# A minibinder against molybdopterin-guanine dinucleotide biosynthesis protein A

The starting design was an 82-residue helical minibinder that laid its second and third helices against bacterial molybdopterin-guanine dinucleotide biosynthesis protein A. All structures here were modeled, so every effect on binding is a prediction rather than a measurement.

Target sequence: MRWVKGVKCLEEYVLELCFDNGERRRVDLRPHLSGEIFEPLKDVQYFRQVVVNTDIDTIVWPNNADFSPDFLYEISESLTEVAKPAKNNN

Starting design: LREEVRRKLEEFEASREEGGPQIDALWENKKQNVKRWIEAGEKEYATGSPEEQEEVVRQVVKTIEKRKKLYLQIVAEIRAAQ

Predicted structure:
Amino acid sequence: MRWVKGVKCLEEYVLELCFDNGERRRVDLRPHLSGEIFEPLKDVQYFRQVVVNTDIDTIVWPNNADFSPDFLYEISESLTEVAKPAKNNN
Amino acid sequence: LREEVRRKLEEFEASREEGGPQIDALWENKKQNVKRWIEAGEKEYATGSPEEQEEVVRQVVKTIEKRKKLYLQIVAEIRAAQ
Repeated sequence: MRWVKGVKCLEEYVLELCFDNGERRRVDLRPHLSGEIFEPLKDVQYFRQVVVNTDIDTIVWPNNADFSPDFLYEISESLTEVAKPAKNNN
Repeated sequence: LREEVRRKLEEFEASREEGGPQIDALWENKKQNVKRWIEAGEKEYATGSPEEQEEVVRQVVKTIEKRKKLYLQIVAEIRAAQ
């Protein structure tokens, strides 16, 4: 089980997340803003207001939209060598 | 996962409030996130030592209770602001 400990907005709809295991990961949330609760997040200035809620240990927005830490981990990329290790042999 | 987790999930799902599109959208977001949390707990439980399994159950139950409390608090805030 994962816990988000930090968040930083890198670009439009792109966040850097710090997880409880010390990993820093990059996530592009643009494909995941479908749904009524996520409509305000399509405004980049609103999207940038993301914070970590330490009661539930994940990122939230002012309208109380959130994402599961495990989902964020699954769709994110390590900030180091995402493309290399998974493709070394097929 | 243990029966204790199943009972807490049932309590969470029974706590669903009705109140129009905003509250429905909030519910879908919170329900999906609880399900994903439980799935993560199931993976960790399956590979854990007995001590790790007990901790996983405790963490999952605690998280469900916290998310239910937060959900109901947000619903109350939405209704008050309408």

On binder helix 2, Asn29, Lys30 and Asn33 hydrogen-bonded to the backbone of the target loop spanning Asn64 to Ser68. Farther along, binder Arg36, Ala40 and Lys43 met the target helix carrying Asp70, Phe71 and Glu74, while binder Trp37 rested against target Met1, Trp3 and Pro69. Helix 3 covered target Met1, Ile56 and Asn64.

## 1. R7E/E13L/L70N/A80R

R7E/E13L/L70N/A80R gave a predicted gain over the start and became the working design. Only binder position 70, in helix 3, was in steady contact with the target, and asparagine lay against target Ile56 as leucine had. The contacts did not explain the gain or single out any change.

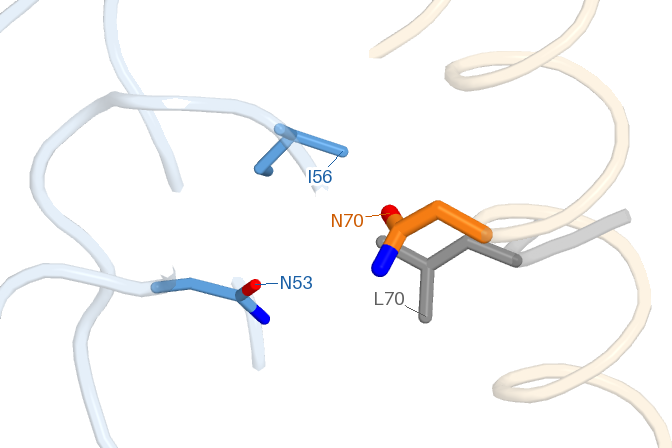
L70N beside target Asn53 and Ile56, with the old side chain in gray, the new one in orange and target residues in blue. These views use one predicted model apiece and draw its polar contacts as dashes; the description keeps to bonds found in a majority of the models.

## 2. A25R/L26F/K30M/I74T

A25R/L26F/K30M/I74T was predicted to be harmful and was set aside. Binder Arg25 formed a salt bridge with target Glu36, position 26 shifted from target Ile37 to Asn64, and binder Thr74 kept its contact. Methionine at 30, however, gave up lysine's salt bridge to target Asp66 and its hydrogen bond to the Asn64 backbone. That may have outweighed the new pairing, though K30M was not tested alone.

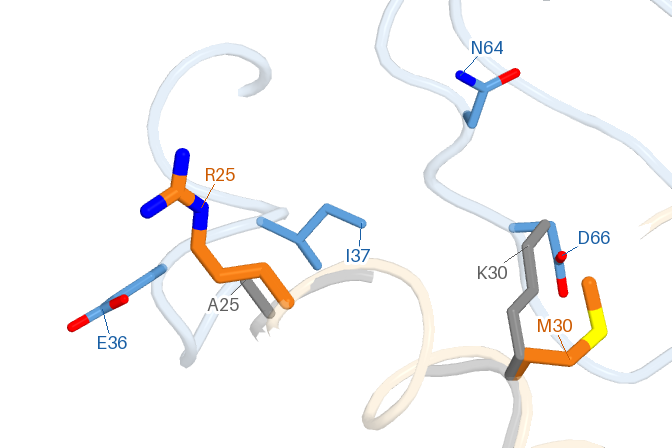
A25R and K30M with target Glu36, Ile37, Asn64 and Asp66.

## 3. N29E/Q59H/K66R/I74T

The mutant N29E/Q59H/K66R/I74T showed a large predicted loss. It could not be placed reliably on the target, so its contacts were unknown. Binder Asn29 had bonded to the backbone of target Asp66, and a longer, negative side chain could be a poor fit beside that aspartate. The accompanying helix 3 changes may also have contributed.

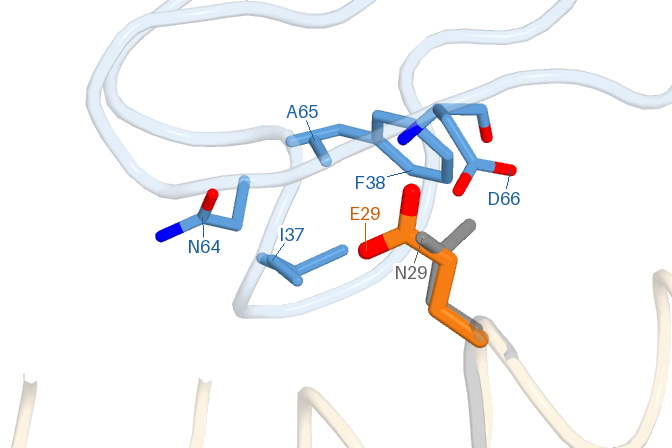
N29E laid onto the earlier design's pose, with target Ile37, Phe38, Asn64, Ala65 and Asp66.

## 4. Q32E/W37A

Q32E/W37A brought a large predicted gain, and both changes entered the working design. Binder position 32 had no lasting target contact before or after. Binder Trp37 had been lying against target Met1 and Asp70, which alanine only grazed. Removing the bulky ring may have let helix 2 settle more comfortably, but its effect could not be separated from that of the added charge.

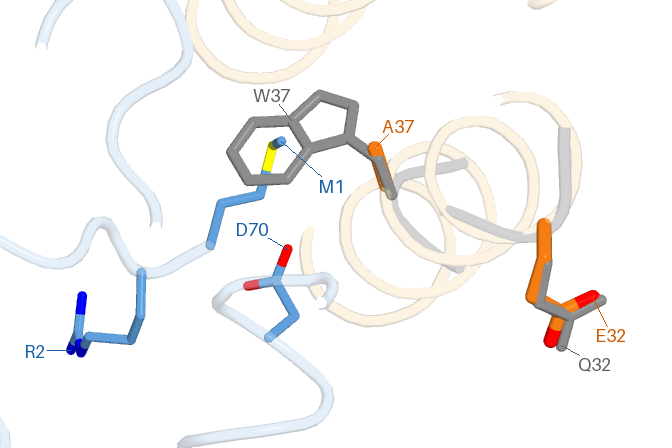
W37A and Q32E with target Met1, Arg2 and Asp70.

## 5. A25D/L26M/R36L/Q59M

A25D/L26M/R36L/Q59M was predicted to be harmless but was not adopted. Faint contacts firmed up between binder Asp25 and target Glu36, binder Met26 and target Ile37 and Asn64, and binder Met59 and target Met1 and Trp3. Leucine at 36 kept arginine's contact with target Ser68 but lost Phe71. These effects were either small or offset one another.

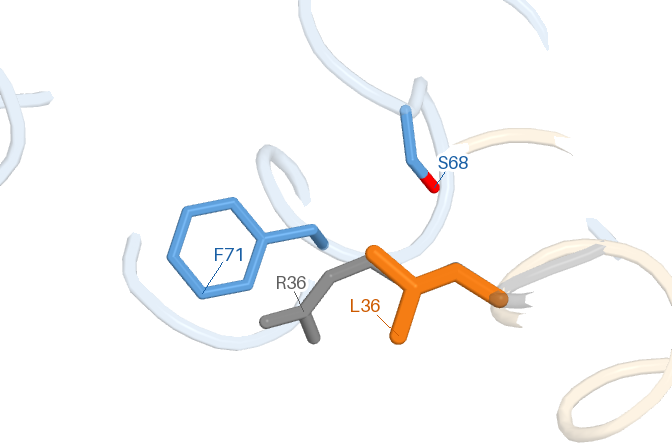
R36L beside target Ser68 and Phe71.

## 6. E44W/N70P

E44W/N70P produced a large predicted loss. Binder Glu44 had hydrogen-bonded to the backbone of target Met1, whereas tryptophan merely brushed Met1 and Arg2. Binder Pro70 lost most of the packing against target Ile56. Proline lacks a backbone amide hydrogen and may also have distorted helix 3. New contacts elsewhere, including a salt bridge from binder Lys66 to target Asp57, did not compensate.

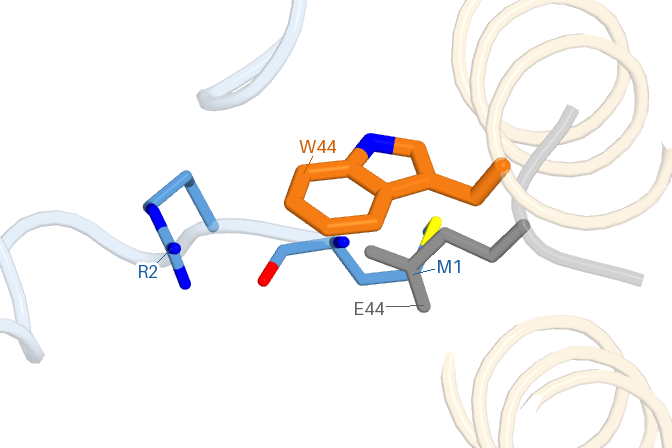
E44W beside target Met1 and Arg2.

## 7. N29D

On its own, N29D was predicted to be harmful. Aspartate retained the packing against target Ile37 and the bond to the Asp66 backbone, but brought a negative charge close to that acidic residue. Binder Asn33 also lost its bond to the same backbone. Since the side chain's shape hardly changed, repulsion was the likely cause.

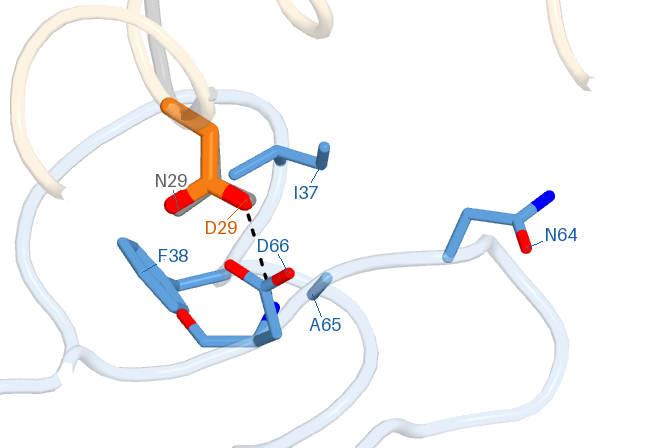
N29D with target Ile37, Phe38, Asn64, Ala65 and Asp66.

## 8. E18R/N29S/R36W/A40Q

E18R/N29S/R36W/A40Q led to a predicted loss. Binder Trp36 added contacts with target Asp70 and Glu74, binder Gln40 reached target Met1, and binder Arg18, in a loop, made no steady contact. The short serine at 29 lost target Ile37 and the bond to Asp66, while binder Lys30 and Asn33 also lost backbone bonds. Broader packing apparently could not replace this polar network.

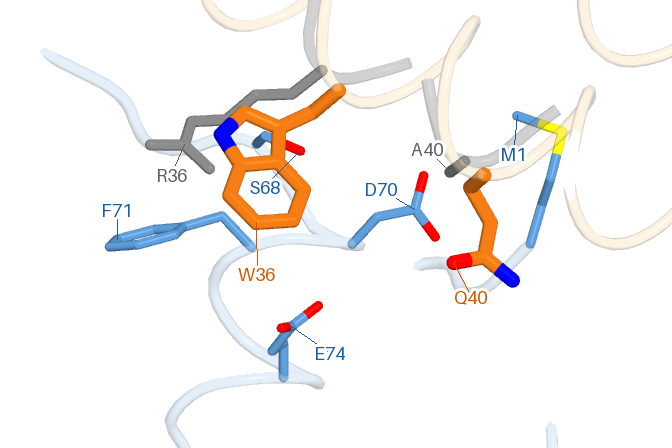
R36W and A40Q with target Met1, Ser68, Asp70, Phe71 and Glu74.

## 9. A37L

A37L was predicted to be neutral, so alanine stayed. Leucine reached target Trp3, where alanine had only skimmed Met1 and Asp70. Binder position 37 thus seemed to have room for a medium hydrophobic side chain without benefiting from it.

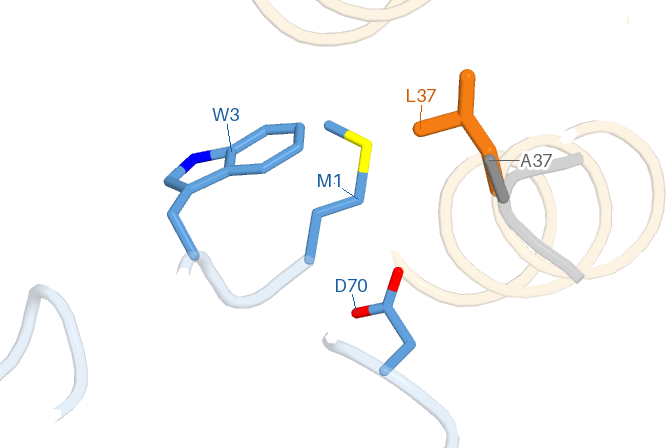
A37L with target Met1, Trp3 and Asp70.

## 10. N33H

The single change N33H gave a predicted loss. Binder Asn33 had bonded to the backbone of target Asp66 and Ser68, as well as the Asp66 side chain. Histidine kept the side-chain bond and lay against target Thr58, Ser68 and Pro69, but the backbone bonds disappeared. The compact amide, both donor and acceptor, probably matched the loop's geometry better than a ring.

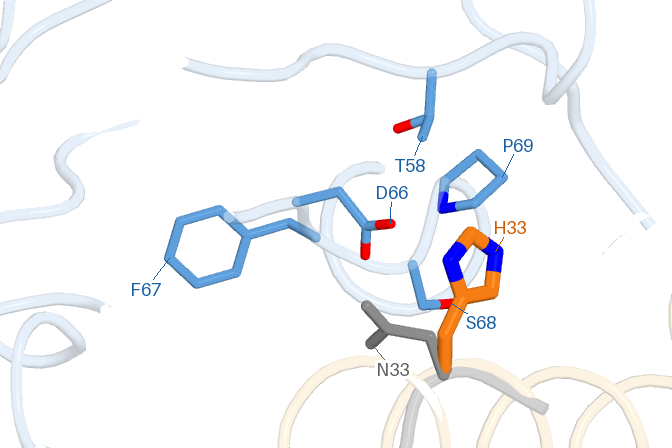
N33H with target Thr58, Asp66, Phe67, Ser68 and Pro69.

## 11. R36W/Q59K

R36W/Q59K left predicted binding about the same and was not carried forward. Binder Trp36 again spread beyond target Ser68 and Phe71 to Asp70 and Glu74, and binder Lys59 settled against target Met1 and Trp3. Meanwhile, binder Asn33 lost its bond to the target Asp66 backbone, and binder Glu44 its packing against target Met1. The exchanges may have canceled out.

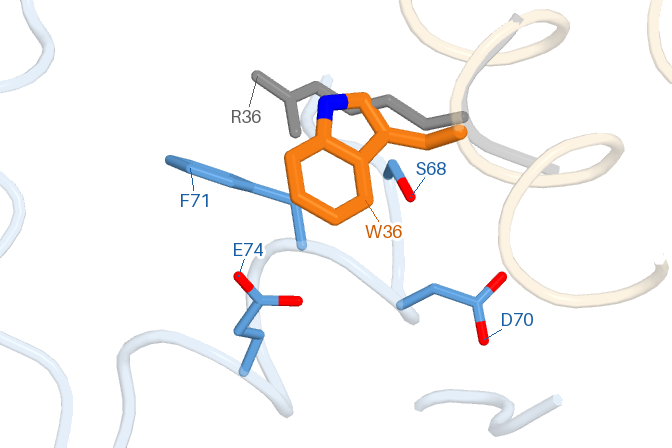
R36W with target Ser68, Asp70, Phe71 and Glu74.

## 12. A40P/R67Y

A40P/R67Y was predicted to be very harmful. Proline weakened alanine's contact with target Asp70 and may have strained helix 2. In helix 3, binder Arg67 had rested on target Ile56 and formed a salt bridge with Asp66, while neutral tyrosine made only glancing contacts. Either change could have accounted for the loss.

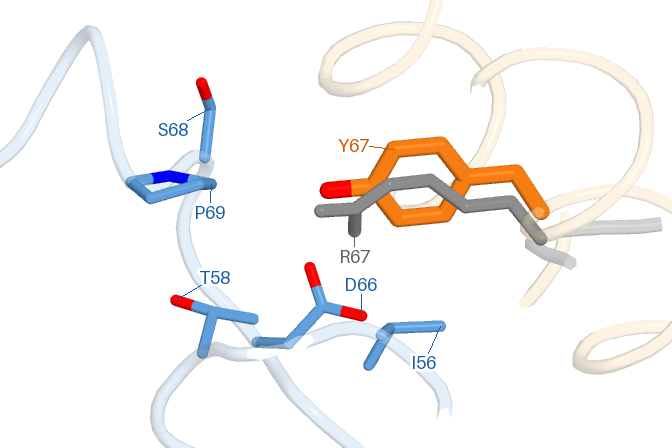
R67Y with target Ile56, Thr58, Asp66, Ser68 and Pro69.

## 13. R36E

R36E alone caused a large predicted loss. Glutamate touched target Ser68 and Phe71 just as arginine had, so packing offered no explanation. Repulsion from nearby target Asp70 and Glu74 was plausible. It also fitted mutants 5 and 11, in which uncharged leucine and tryptophan were tolerated here.

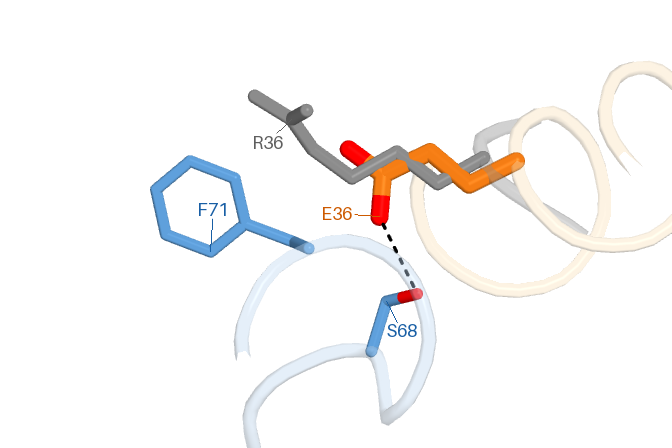
R36E beside target Ser68 and Phe71.

## 14. N29F/V60Q

With N29F/V60Q came a large predicted loss. Binder Gln60 preserved valine's contact with target Met1. Binder Phe29 lay against target Phe38 and Asp66 but gave up Ile37 and the backbone bond. Binder Asn33 also lost its bond to the target Asp66 backbone and its contact with Phe67, suggesting that the ring disturbed the neighboring network.

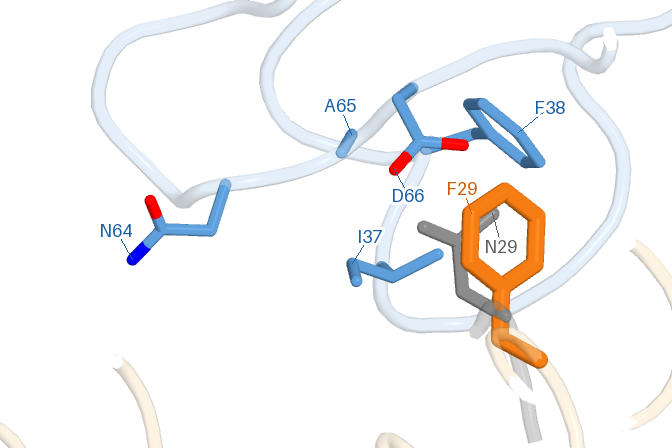
N29F with target Ile37, Phe38, Asn64, Ala65 and Asp66.

## 15. N33Y/V60A/R67S/I74M

N33Y/V60A/R67S/I74M was predicted to be harmful. Binder Tyr33 traded asparagine's bonds to target Asp66 and Ser68 for a bond to the Ile56 backbone. Binder Ser67 lost arginine's packing and salt bridge, Ala60 scarcely reached target Met1, and binder Met74 stayed against target Asn64. With several contacts weakened together, no single cause could be assigned.

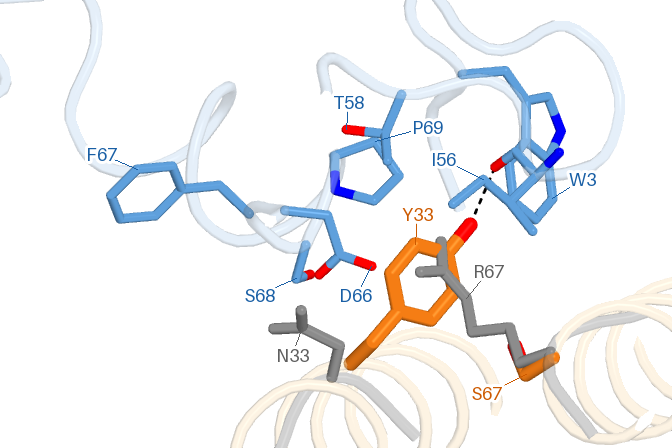
N33Y and R67S with target Trp3, Ile56, Thr58, Asp66, Phe67, Ser68 and Pro69.

## 16. Q73R

Q73R was predicted to be helpful and joined the working design. Neither glutamine nor arginine at this helix 3 position touched the target consistently, so direct contacts did not explain the gain. Added positive charge may have suited the acidic target surface from a distance.

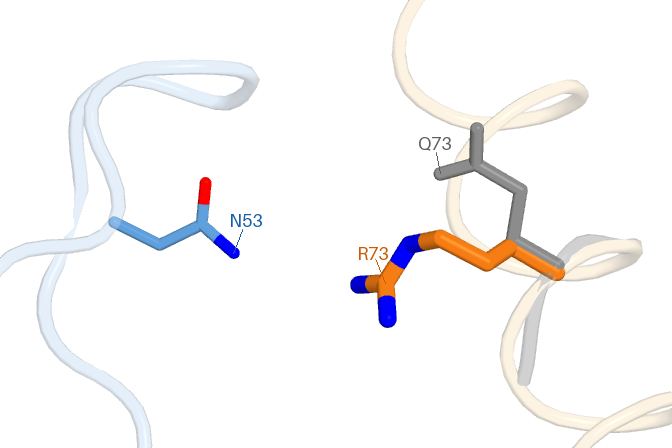
Q73R with target Asn53.

## The final design and what the target wants

The best design overall was mutant 16, which carried R7E/E13L/Q32E/W37A/L70N/Q73R/A80R. It showed a large predicted gain over the start, with a confidently modeled interface.

Final design: LREEVREKLEEFLASREEGGPQIDALWENKKENVKRAIEAGEKEYATGSPEEQEEVVRQVVKTIEKRKKNYLRIVAEIRRAQ

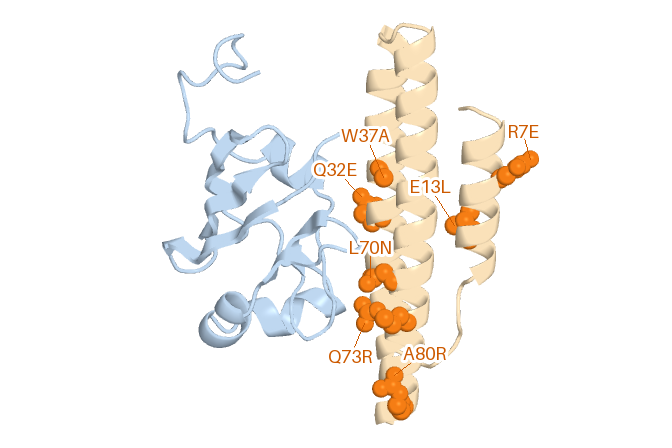
The final complex, with the target in pale blue, the binder in pale orange and side chains that differ from the start as orange spheres.

The predictions favored a polar grip on the target loop around Asp66. On the binder, that meant asparagines at 29 and 33 for backbone hydrogen bonds, with Lys30 and Arg67 supplying salt bridges. Every mutant that replaced one of these fared worse, although only positions 29 and 33 were tested alone.

Around that center, binder Glu44, Val56 and Val60 held target Met1, and binder Lys43 paired with target Glu74. Binder Ala40, Asn70 and Ile74 rested on target Asp70, Ile56 and Asn64, respectively. Binder position 36 accepted arginine or, alongside other changes, a hydrophobic residue, and alanine or leucine served at 37.

The predictions disfavored acidic side chains at binder positions 29 and 36, rings at 29 and 33, and mutants with proline in the contacting helices. Extra packing did not by itself bring improvement. The predicted gains came from mutants that kept the polar center while trimming bulk or altering residues at and beyond the edge of the interface.